User: The target is Type II toxin-antitoxin system HicB family antitoxin, from Lactobacillus.
Target sequence: MKSLTYKGYQGNIEEKQDFFFGHVLGLQNTIISYEGRNLKELEKDFRAGIDDYLENCRLQQVEPEKAKYWAQ
Starting nanobody: DVQLQASGGGSVQAGGSLRLSCVASQNILGMFNIGWYRQVPGSQRERVALIRIDKPYYAGSVEGRFTISRDNAKNSIYLQMNNLKPEDSAVYYCRAIAGGLYWGQGTQVTVSS

Co-folded model of the target and the binder:
């Protein structure tokens, strides 16, 4: 089963009807979700979502949440 | 599960404005991919706008006329629709992706020429 990885985050891939979607795995307090009409657009949105999250953390001066599986 | 309640639809003359609201159920903190879709009878739903945190993304057909915004304190997103055209007539739905796919009830927008 295919998954997405970017900057230490991993995300799943779900397909429903005519589009793909998913969310970053292993986060307890943060939701980072993404979607795309195809896998290429899905991965672009996945990367954008993580970049948006990290930039927001920087602007709010908070540490980004690490996924639970990073400790393994 | 996330529950979404959309409102604010109505009838307006071309060139007019409407503001749609979508209220999410509690515990929707950190919802990063939420937006608006619309559907004309006999067609598939098309994405109109989405917002990630405070960063908006728009379909080309509505860019510059529609504005999506977010109010986390009210667990709400909004779609300000300006300079409406007859082709904007549709049922508008809000949708969230938060571990699953969640749709709100539709709200009708009708733009007369």
């Amino acid at each position: 089963m295919k998954s997405l990885t970017y900057k230490g985050y991993q995300g799943n891939i779900e397909e429903k009807q005519d589009f793909f979607f998913g969310h970053v795995l292993g986060l307890q307090n943060t939701i980072i979700s993404y979607e795309g009409r195809n896998l290429k657009e899905l991965e672009k949105d996945f990367r954008a979502g993580i970049d948006d999250y990290l930039e927001n953390c920087r602007l709010q001066q908070v540490e980004p949440e690490k996924a639970k599986y990073w400790a393994q | 599960d996330v529950q979404l309640q959309a409102s604010g639809g109505g009838s307006v003359q071309a060139g007019g404005s409407l503001r749609l609201s979508c209220v999410a159920s509690q515990n929707i903190l950190g919802m990063f991919n939420i937006g608006w879709y619309r559907q004309v009878p006999g067609s598939q739903r098309e994405r109109v706008a989405l917002i990630r945190i405070d960063k908006p993304y728009y379909a080309g057909s509505v860019e510059g006329r529609f504005t999506i915004s977010r109010d986390n304190a009210k667990n709400s997103i909004y779609l300000q629709m300006n300079n409406l055209k007859p082709e904007d007539s549709a049922v508008y739905y809000c949708r969230a992706i938060a571990g699953g796919l969640y749709w709100g009830q539709g709200t009708q927008v009708t733009v007369s020429s």
Both the structures and the verdicts on binding here are computed predictions; nothing has been measured. Numbering runs straight along each chain. Take R52Y first, in the nanobody's CDR2 loop: describe its effect on binding.

Model: Decline, as predicted. R52Y swaps a long, positively charged side chain for an aromatic, uncharged one. The model can't place either the starting nanobody or this mutant on the target with confidence, so there are no reliable contacts to compare. Losing the positive charge may be part of the cost, since the target carries many acidic residues, but that is an inference. The start remains the running best, with R52 in place.

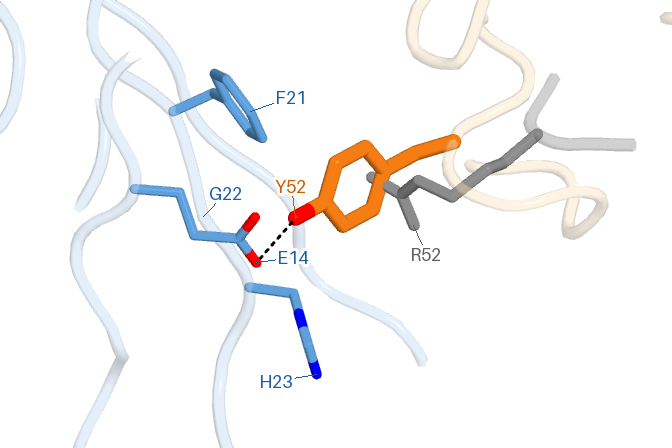
R52Y in close-up, with the old binder laid onto the new pose: old side chain gray, new one orange, and target residues E14, F21, G22 and H23 in blue. Only one of the repeated predictions is pictured each time, with dashes for its possible hydrogen bonds; a bond that most other predictions lack is treated as absent in the text.

User: Staying in CDR2, would Y57L strengthen how the binder grips the target?

Model: No, the predicted grip weakens. Y57L replaces an aromatic residue that has a hydroxyl with a purely greasy one. Again neither version has a trustworthy pose, so the contacts can't say what was lost. One possible reason is that leucine's side chain can't form hydrogen bonds, while tyrosine's can. Y57 stays in the running best.

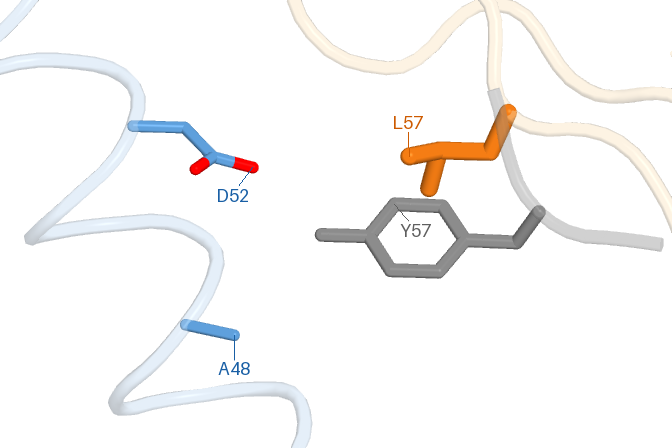
The Y57L substitution, drawn with target residues A48 and D52.

User: Now CDR3. Categorise I97V: affinity-enhancing, affinity-reducing or affinity-neutral?

Model: Affinity-neutral, by prediction. Isoleucine and valine are both branched, greasy side chains, and valine is only slightly smaller. That similarity may be why the substitution makes little difference. The docked position is too uncertain to show what either residue touches. With no gain, the running best keeps I97.

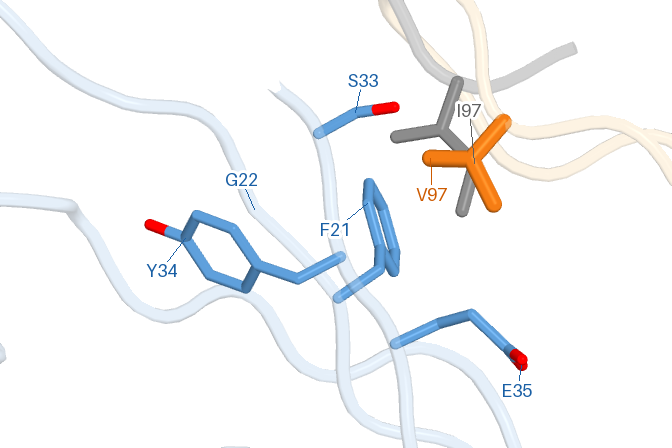
The I97V substitution, drawn with target residues F21, G22, S33, Y34 and E35.

User: Back to CDR2 for I53S. Does it give the target a stronger partner than the running best?

Model: No, a weaker one is predicted. I53S trades a bulky hydrophobic side chain for a small polar one. No dependable contacts exist for either version, so the explanation has to stay general: serine offers much less greasy surface to bury against a partner, and that may be what hurts. I53 is retained.

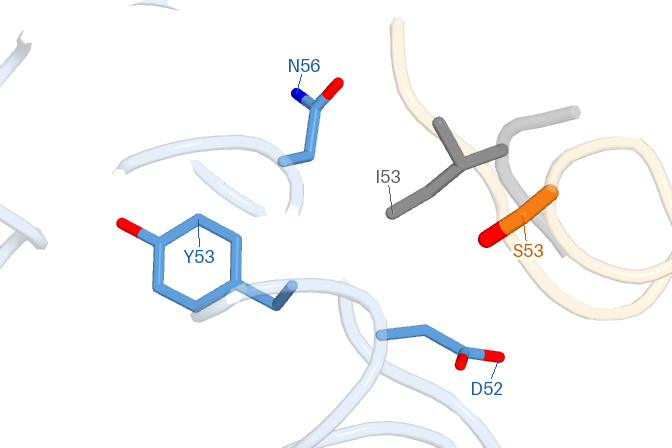
The I53S substitution, drawn with target residues D52, Y53 and N56.

User: What does F32M, in CDR1, do to the binding of the binder?

Model: It is predicted to leave binding essentially unchanged. Methionine gives up phenylalanine's aromatic ring but is still large and hydrophobic, which may be enough at this position. The model doesn't settle on a pose for either version, so this can't be checked against contacts. F32 stays.

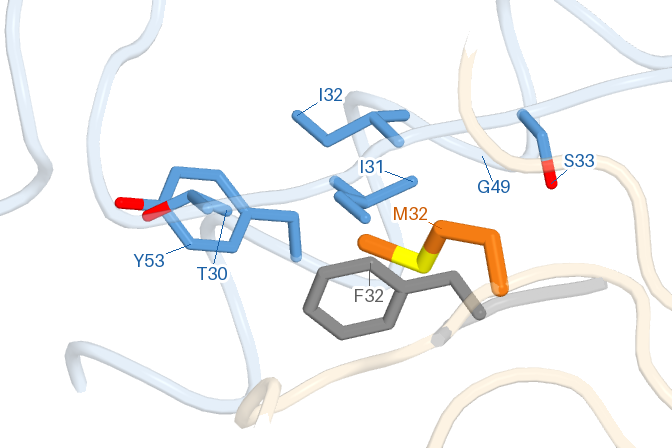
The F32M substitution, drawn with target residues T30, I31, I32, S33, G49 and Y53.

User: Also in CDR1, predict the consequence of G30R for target engagement.

Model: Probably no change in engagement. G30R puts a long, positively charged side chain where there was none, yet the prediction barely moves. Without a confident placement, it is unclear whether the new arginine reaches the target at all. The running best keeps G30.

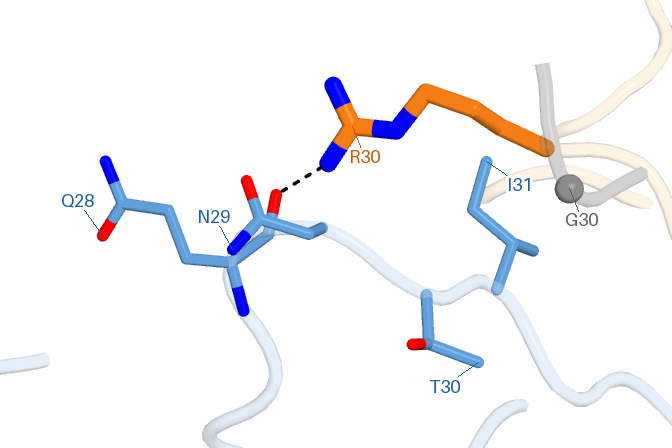
The G30R substitution, drawn with target residues Q28, N29, T30 and I31.

User: And the opposite charge at the same position, G30D? A verdict on its effect on binding.

Model: Decline, in the model's view. G30D adds a negative charge where G30R added a positive one, and only the negative one is predicted to cost binding. Repulsion from the target's acidic residues is a plausible reason, though no reliable contact is available to confirm it. G30 stays again.

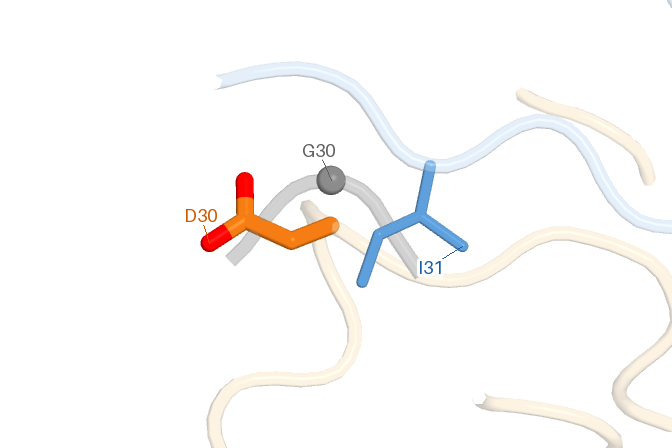
The G30D substitution, drawn with target residue I31.

User: Moving to CDR3, would R95K strengthen the binder's grip on the target?

Model: Yes, a stronger grip is predicted. The new K95 lies against the target's E35 and forms a salt bridge with it. For R95 there is no confident position to compare, so the contacts show what lysine does but not what arginine failed to do. Lysine and arginine are both positively charged, so charge alone can't account for the gain; lysine's different size and shape may suit this spot better. R95K becomes part of the running best.

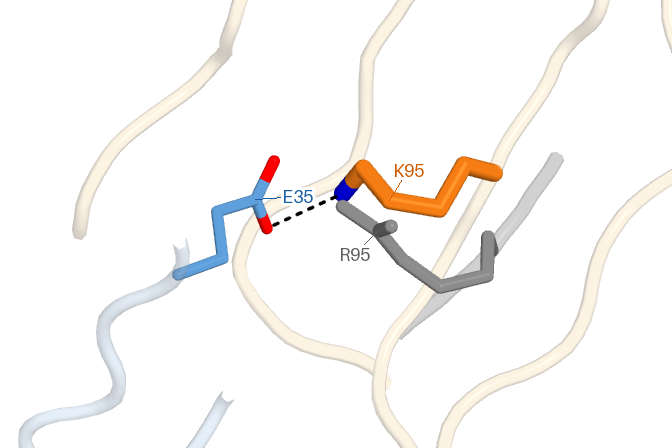
The R95K substitution, drawn with target residue E35.

User: With K95 in place, categorise the double mutant G100L/L101G, also in CDR3: affinity-enhancing, affinity-reducing or affinity-neutral?

Model: Affinity-reducing, the model predicts. In the running best, L101 sits against the target's F19 and F21, while G100 makes only slight contact with F21. After the swap, G101 has no lasting contact and L100 still makes only slight contact with F21, so the greasy contact isn't recovered one position earlier.

The binder also shifts. G30 and F32 gain backbone-to-backbone hydrogen bonds with I31, and F32 moves its packing from I31 to I32. In exchange, N33 loses a hydrogen bond to E35 and Y37 loses its contact with F19. Losing leucine's side chain at 101 is a likely contributor, but the two substitutions came together and can't be separated. Both original residues stay.

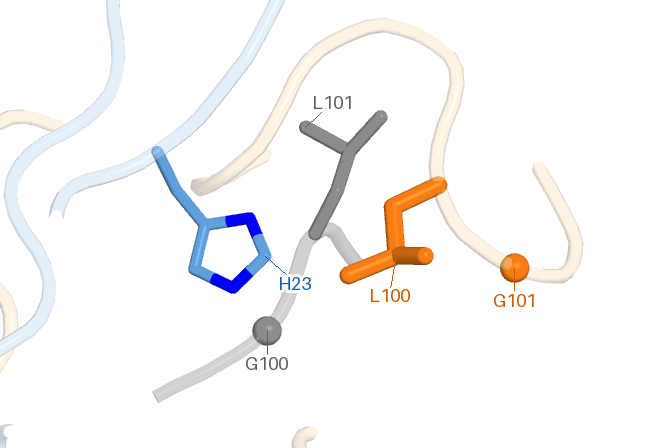
The G100L/L101G double mutant, with the old binder laid onto the new pose and target residue H23 drawn.

User: What about L101E on its own: does it give the target a stronger partner than the running best?

Model: No, a weaker partner is predicted. L101 rests on F19 and F21, two aromatic residues of the target. With glutamate there, the model no longer finds a confident pose, so E101's own contacts are unknown. A charged side chain is a poor match for a greasy aromatic patch, which probably explains the loss. L101 is kept.

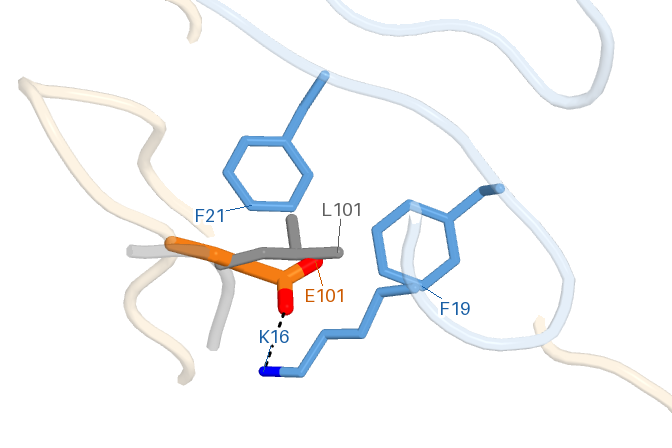
The L101E substitution, drawn with target residues K16, F19 and F21.

User: Next is a pair across two loops, D54N in CDR2 with I97L in CDR3. What does D54N/I97L do to binding?

Model: It is predicted to enhance it. At position 97, isoleucine contacts the target's S33, whereas leucine contacts F21, a greasier partner. Position 54 has no lasting contact before or after, though D54N does remove a negative charge. Elsewhere, Y57 now packs against D52 and L101 reaches K16.

The new contact with F21 may help, but no mutant tests either substitution alone, so the credit remains shared. Both join R95K in the running best.

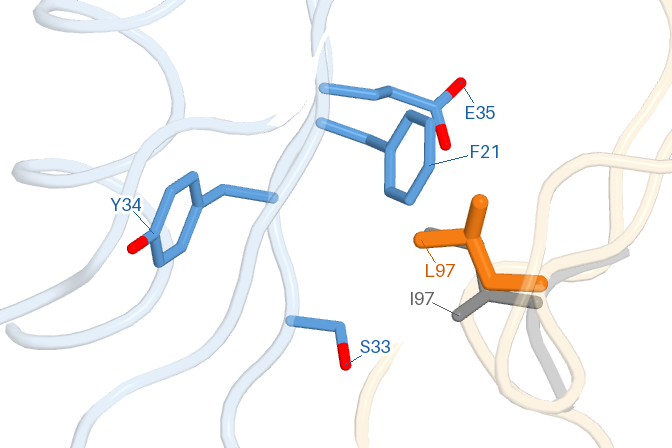
The I97L substitution from the D54N/I97L mutant, drawn with target residues F21, S33, Y34 and E35.

User: On that background, predict the consequence of Y57D, in CDR2, for target engagement.

Model: Probably much stronger engagement. The contacts at position 57 itself would not suggest it: Y57 hydrogen-bonds to D52 and packs against it, while D57 loses both and sits near D45, another negative charge.

The surroundings change too. R47 gains a hydrogen bond to the backbone of E35, L50 settles against E35, and R52 picks up A48. R52 also gives up its salt bridge with D52, its contact with G49 and its hydrogen bond to the backbone of S33. The gains around R47 and L50 may matter, but the contacts don't fully explain so large an effect. Y57D enters the running best, alongside R95K, D54N and I97L.

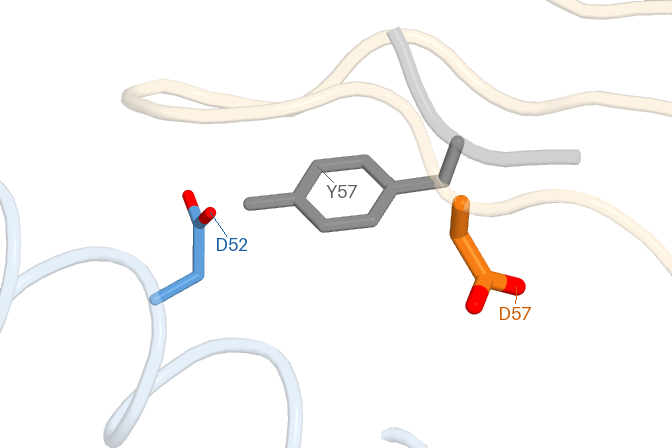
The Y57D substitution, drawn with target residue D52.

User: Returning to CDR1, describe the binding consequence of F32Y.

Model: None, according to the prediction. F32 packs against the target's I31, and Y32 does the same. The two side chains share an aromatic ring and differ by one hydroxyl, which gains no new contact here. That preserved contact fits the flat result. F32 remains.

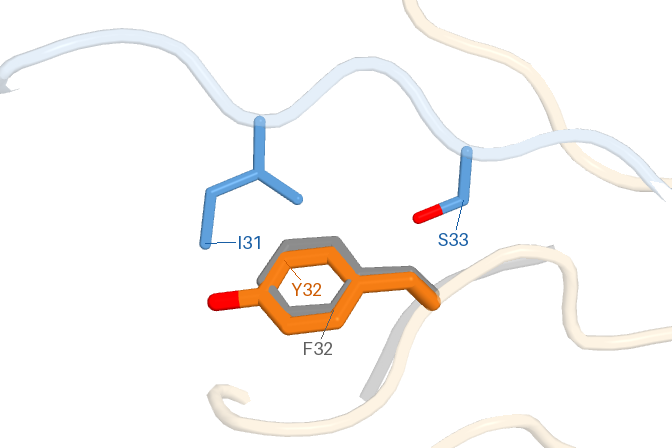
The F32Y substitution, drawn with target residues I31 and S33.

User: Would K95R, which puts arginine back in CDR3, strengthen the grip now that the other substitutions are present?

Model: No, it is predicted to weaken the grip severely. R95 keeps the salt bridge with E35 but loses the close packing K95 had against it.

The binder shifts as well. N33 loses its packing on S33 and its hydrogen bond to that residue's backbone, and Y37 comes away from F19. New contacts form, M31 with Y53, R52 with G49, and a backbone hydrogen bond from L97 to S33, but they don't appear to compensate. Arginine's bulkier head group may fit poorly here, which would agree with the earlier gain from R95K. K95 stays.

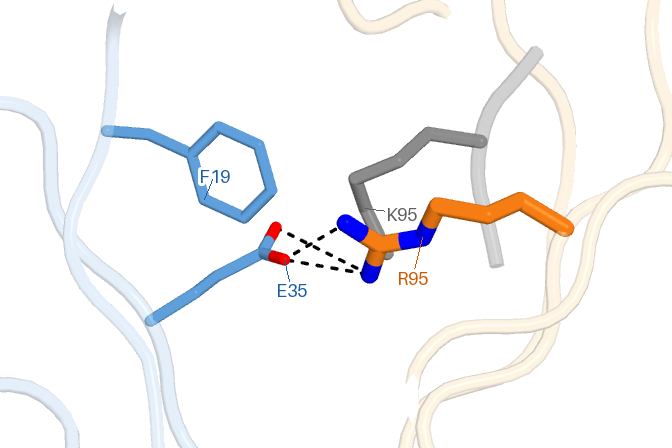
The K95R substitution, drawn with target residues F19 and E35.

User: Categorise F32P/N54P, one proline in CDR1 and one in CDR2: affinity-enhancing, affinity-reducing or affinity-neutral?

Model: Strongly affinity-reducing, as modelled. P32 still touches I31 and adds S33, so little is visibly lost there. At 54, N54 packs against D52 and N56 and makes a backbone hydrogen bond to D52; P54 keeps the packing but loses the hydrogen bond. Nearby, I53 loses its own backbone hydrogen bond to D52, and R52 loses its packing on A48 and D52.

Proline is rigid and limits backbone hydrogen bonding, so the CDR2 change may be the more damaging one. The pair was never split, however, so that stays a suspicion. F32 and N54 are kept.

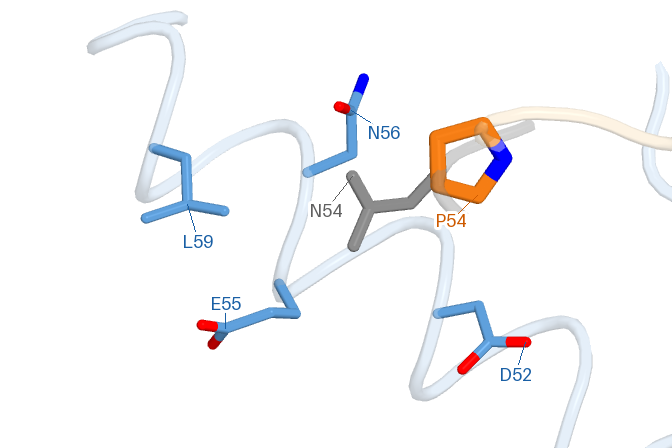
The N54P substitution from the F32P/N54P mutant, drawn with target residues D52, E55, N56 and L59.

User: Does R52K, a like-charged swap in CDR2, give the target a stronger partner than the running best?

Model: No, a weaker one is expected. K52 keeps the salt bridge with D45 and gains a hydrogen bond to the backbone of S33, but it loses R52's packing against A48 and D52.

Its neighbours change too. N54 gains side-chain hydrogen bonds to N56 and to the backbone of D52, while I53 loses its backbone hydrogen bond to D52 and its contacts with Y53 and N56. Lysine keeps the charge but has a slimmer head group, which may leave less surface to pack. R52 stays.

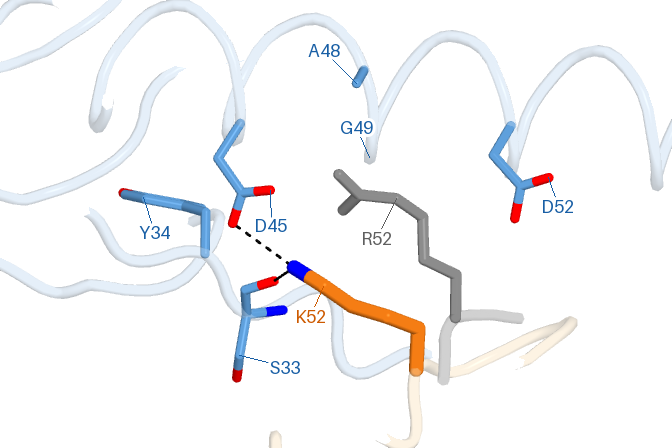
The R52K substitution, drawn with target residues S33, Y34, D45, A48, G49 and D52.

User: And I53F, next door in CDR2: what does it do to the binding of the binder?

Model: It is predicted to impair binding badly. I53 packs against Y53 and N56 and makes a backbone hydrogen bond to D52. F53 still contacts Y53, and adds I32 and D52, but loses N56 and the hydrogen bond. Around it, L50 loses E35, and R52 loses A48 and D52.

The larger aromatic ring finds greasy contact of its own, yet probably crowds the loop and disturbs its neighbours. I53 is kept.

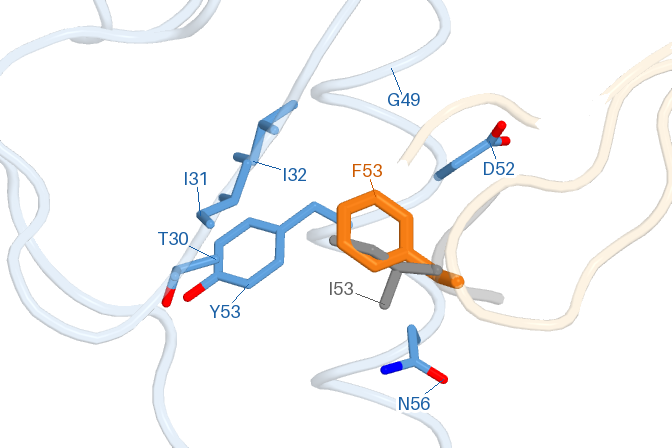
The I53F substitution, drawn with target residues T30, I31, I32, G49, D52, Y53 and N56.

User: Which design is best overall, and what does this target want from a binder?

Model: The best is the start plus R95K, D54N, I97L and Y57D. It is predicted to bind far better than the start, through a confidently modelled interface.
Final design: DVQLQASGGGSVQAGGSLRLSCVASQNILGMFNIGWYRQVPGSQRERVALIRINKPDYAGSVEGRFTISRDNAKNSIYLQMNNLKPEDSAVYYCKALAGGLYWGQGTQVTVSS

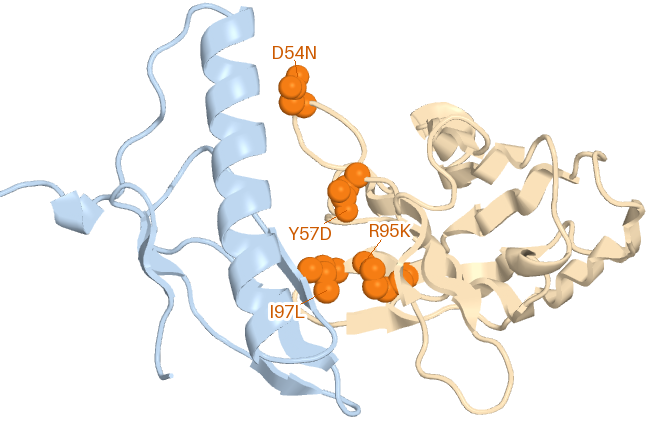
The whole final complex, with the target in pale blue, the binder in pale orange, and the side chains that differ from the start as orange spheres.

The predictions favor three things.

First, CDR2 should lie along the target's D45 to N56 stretch. Position 52 favors arginine, which pairs with D45 and packs on A48 and D52; tyrosine and lysine both fare worse. Position 53 favors a mid-sized greasy side chain: serine is worse, and phenylalanine much worse. At 57, aspartate is far better than tyrosine, and leucine is worse than tyrosine, though the contacts don't fully say why. Asparagine at 54 arrived with I97L, and proline there failed alongside F32P, so both lessons are tentative.

Second, CDR3 should offer lysine at 95 for E35, since arginine loses in both comparisons. Position 101 should be greasy, to meet F19, F21 and K16; glutamate is worse there, as is glycine when paired with G100L. At 97, valine matches isoleucine, and leucine may be better still.

Third, CDR1 is more forgiving. Position 32 accepts phenylalanine, tyrosine or methionine against I31, and position 30 tolerates arginine but not aspartate.

Framework residues Y37, R45, R47 and W103 also touch the target, but none was varied, so their importance is untested. What to avoid is acid at 30 or 101, extra bulk at 53, and, more tentatively, proline at 54.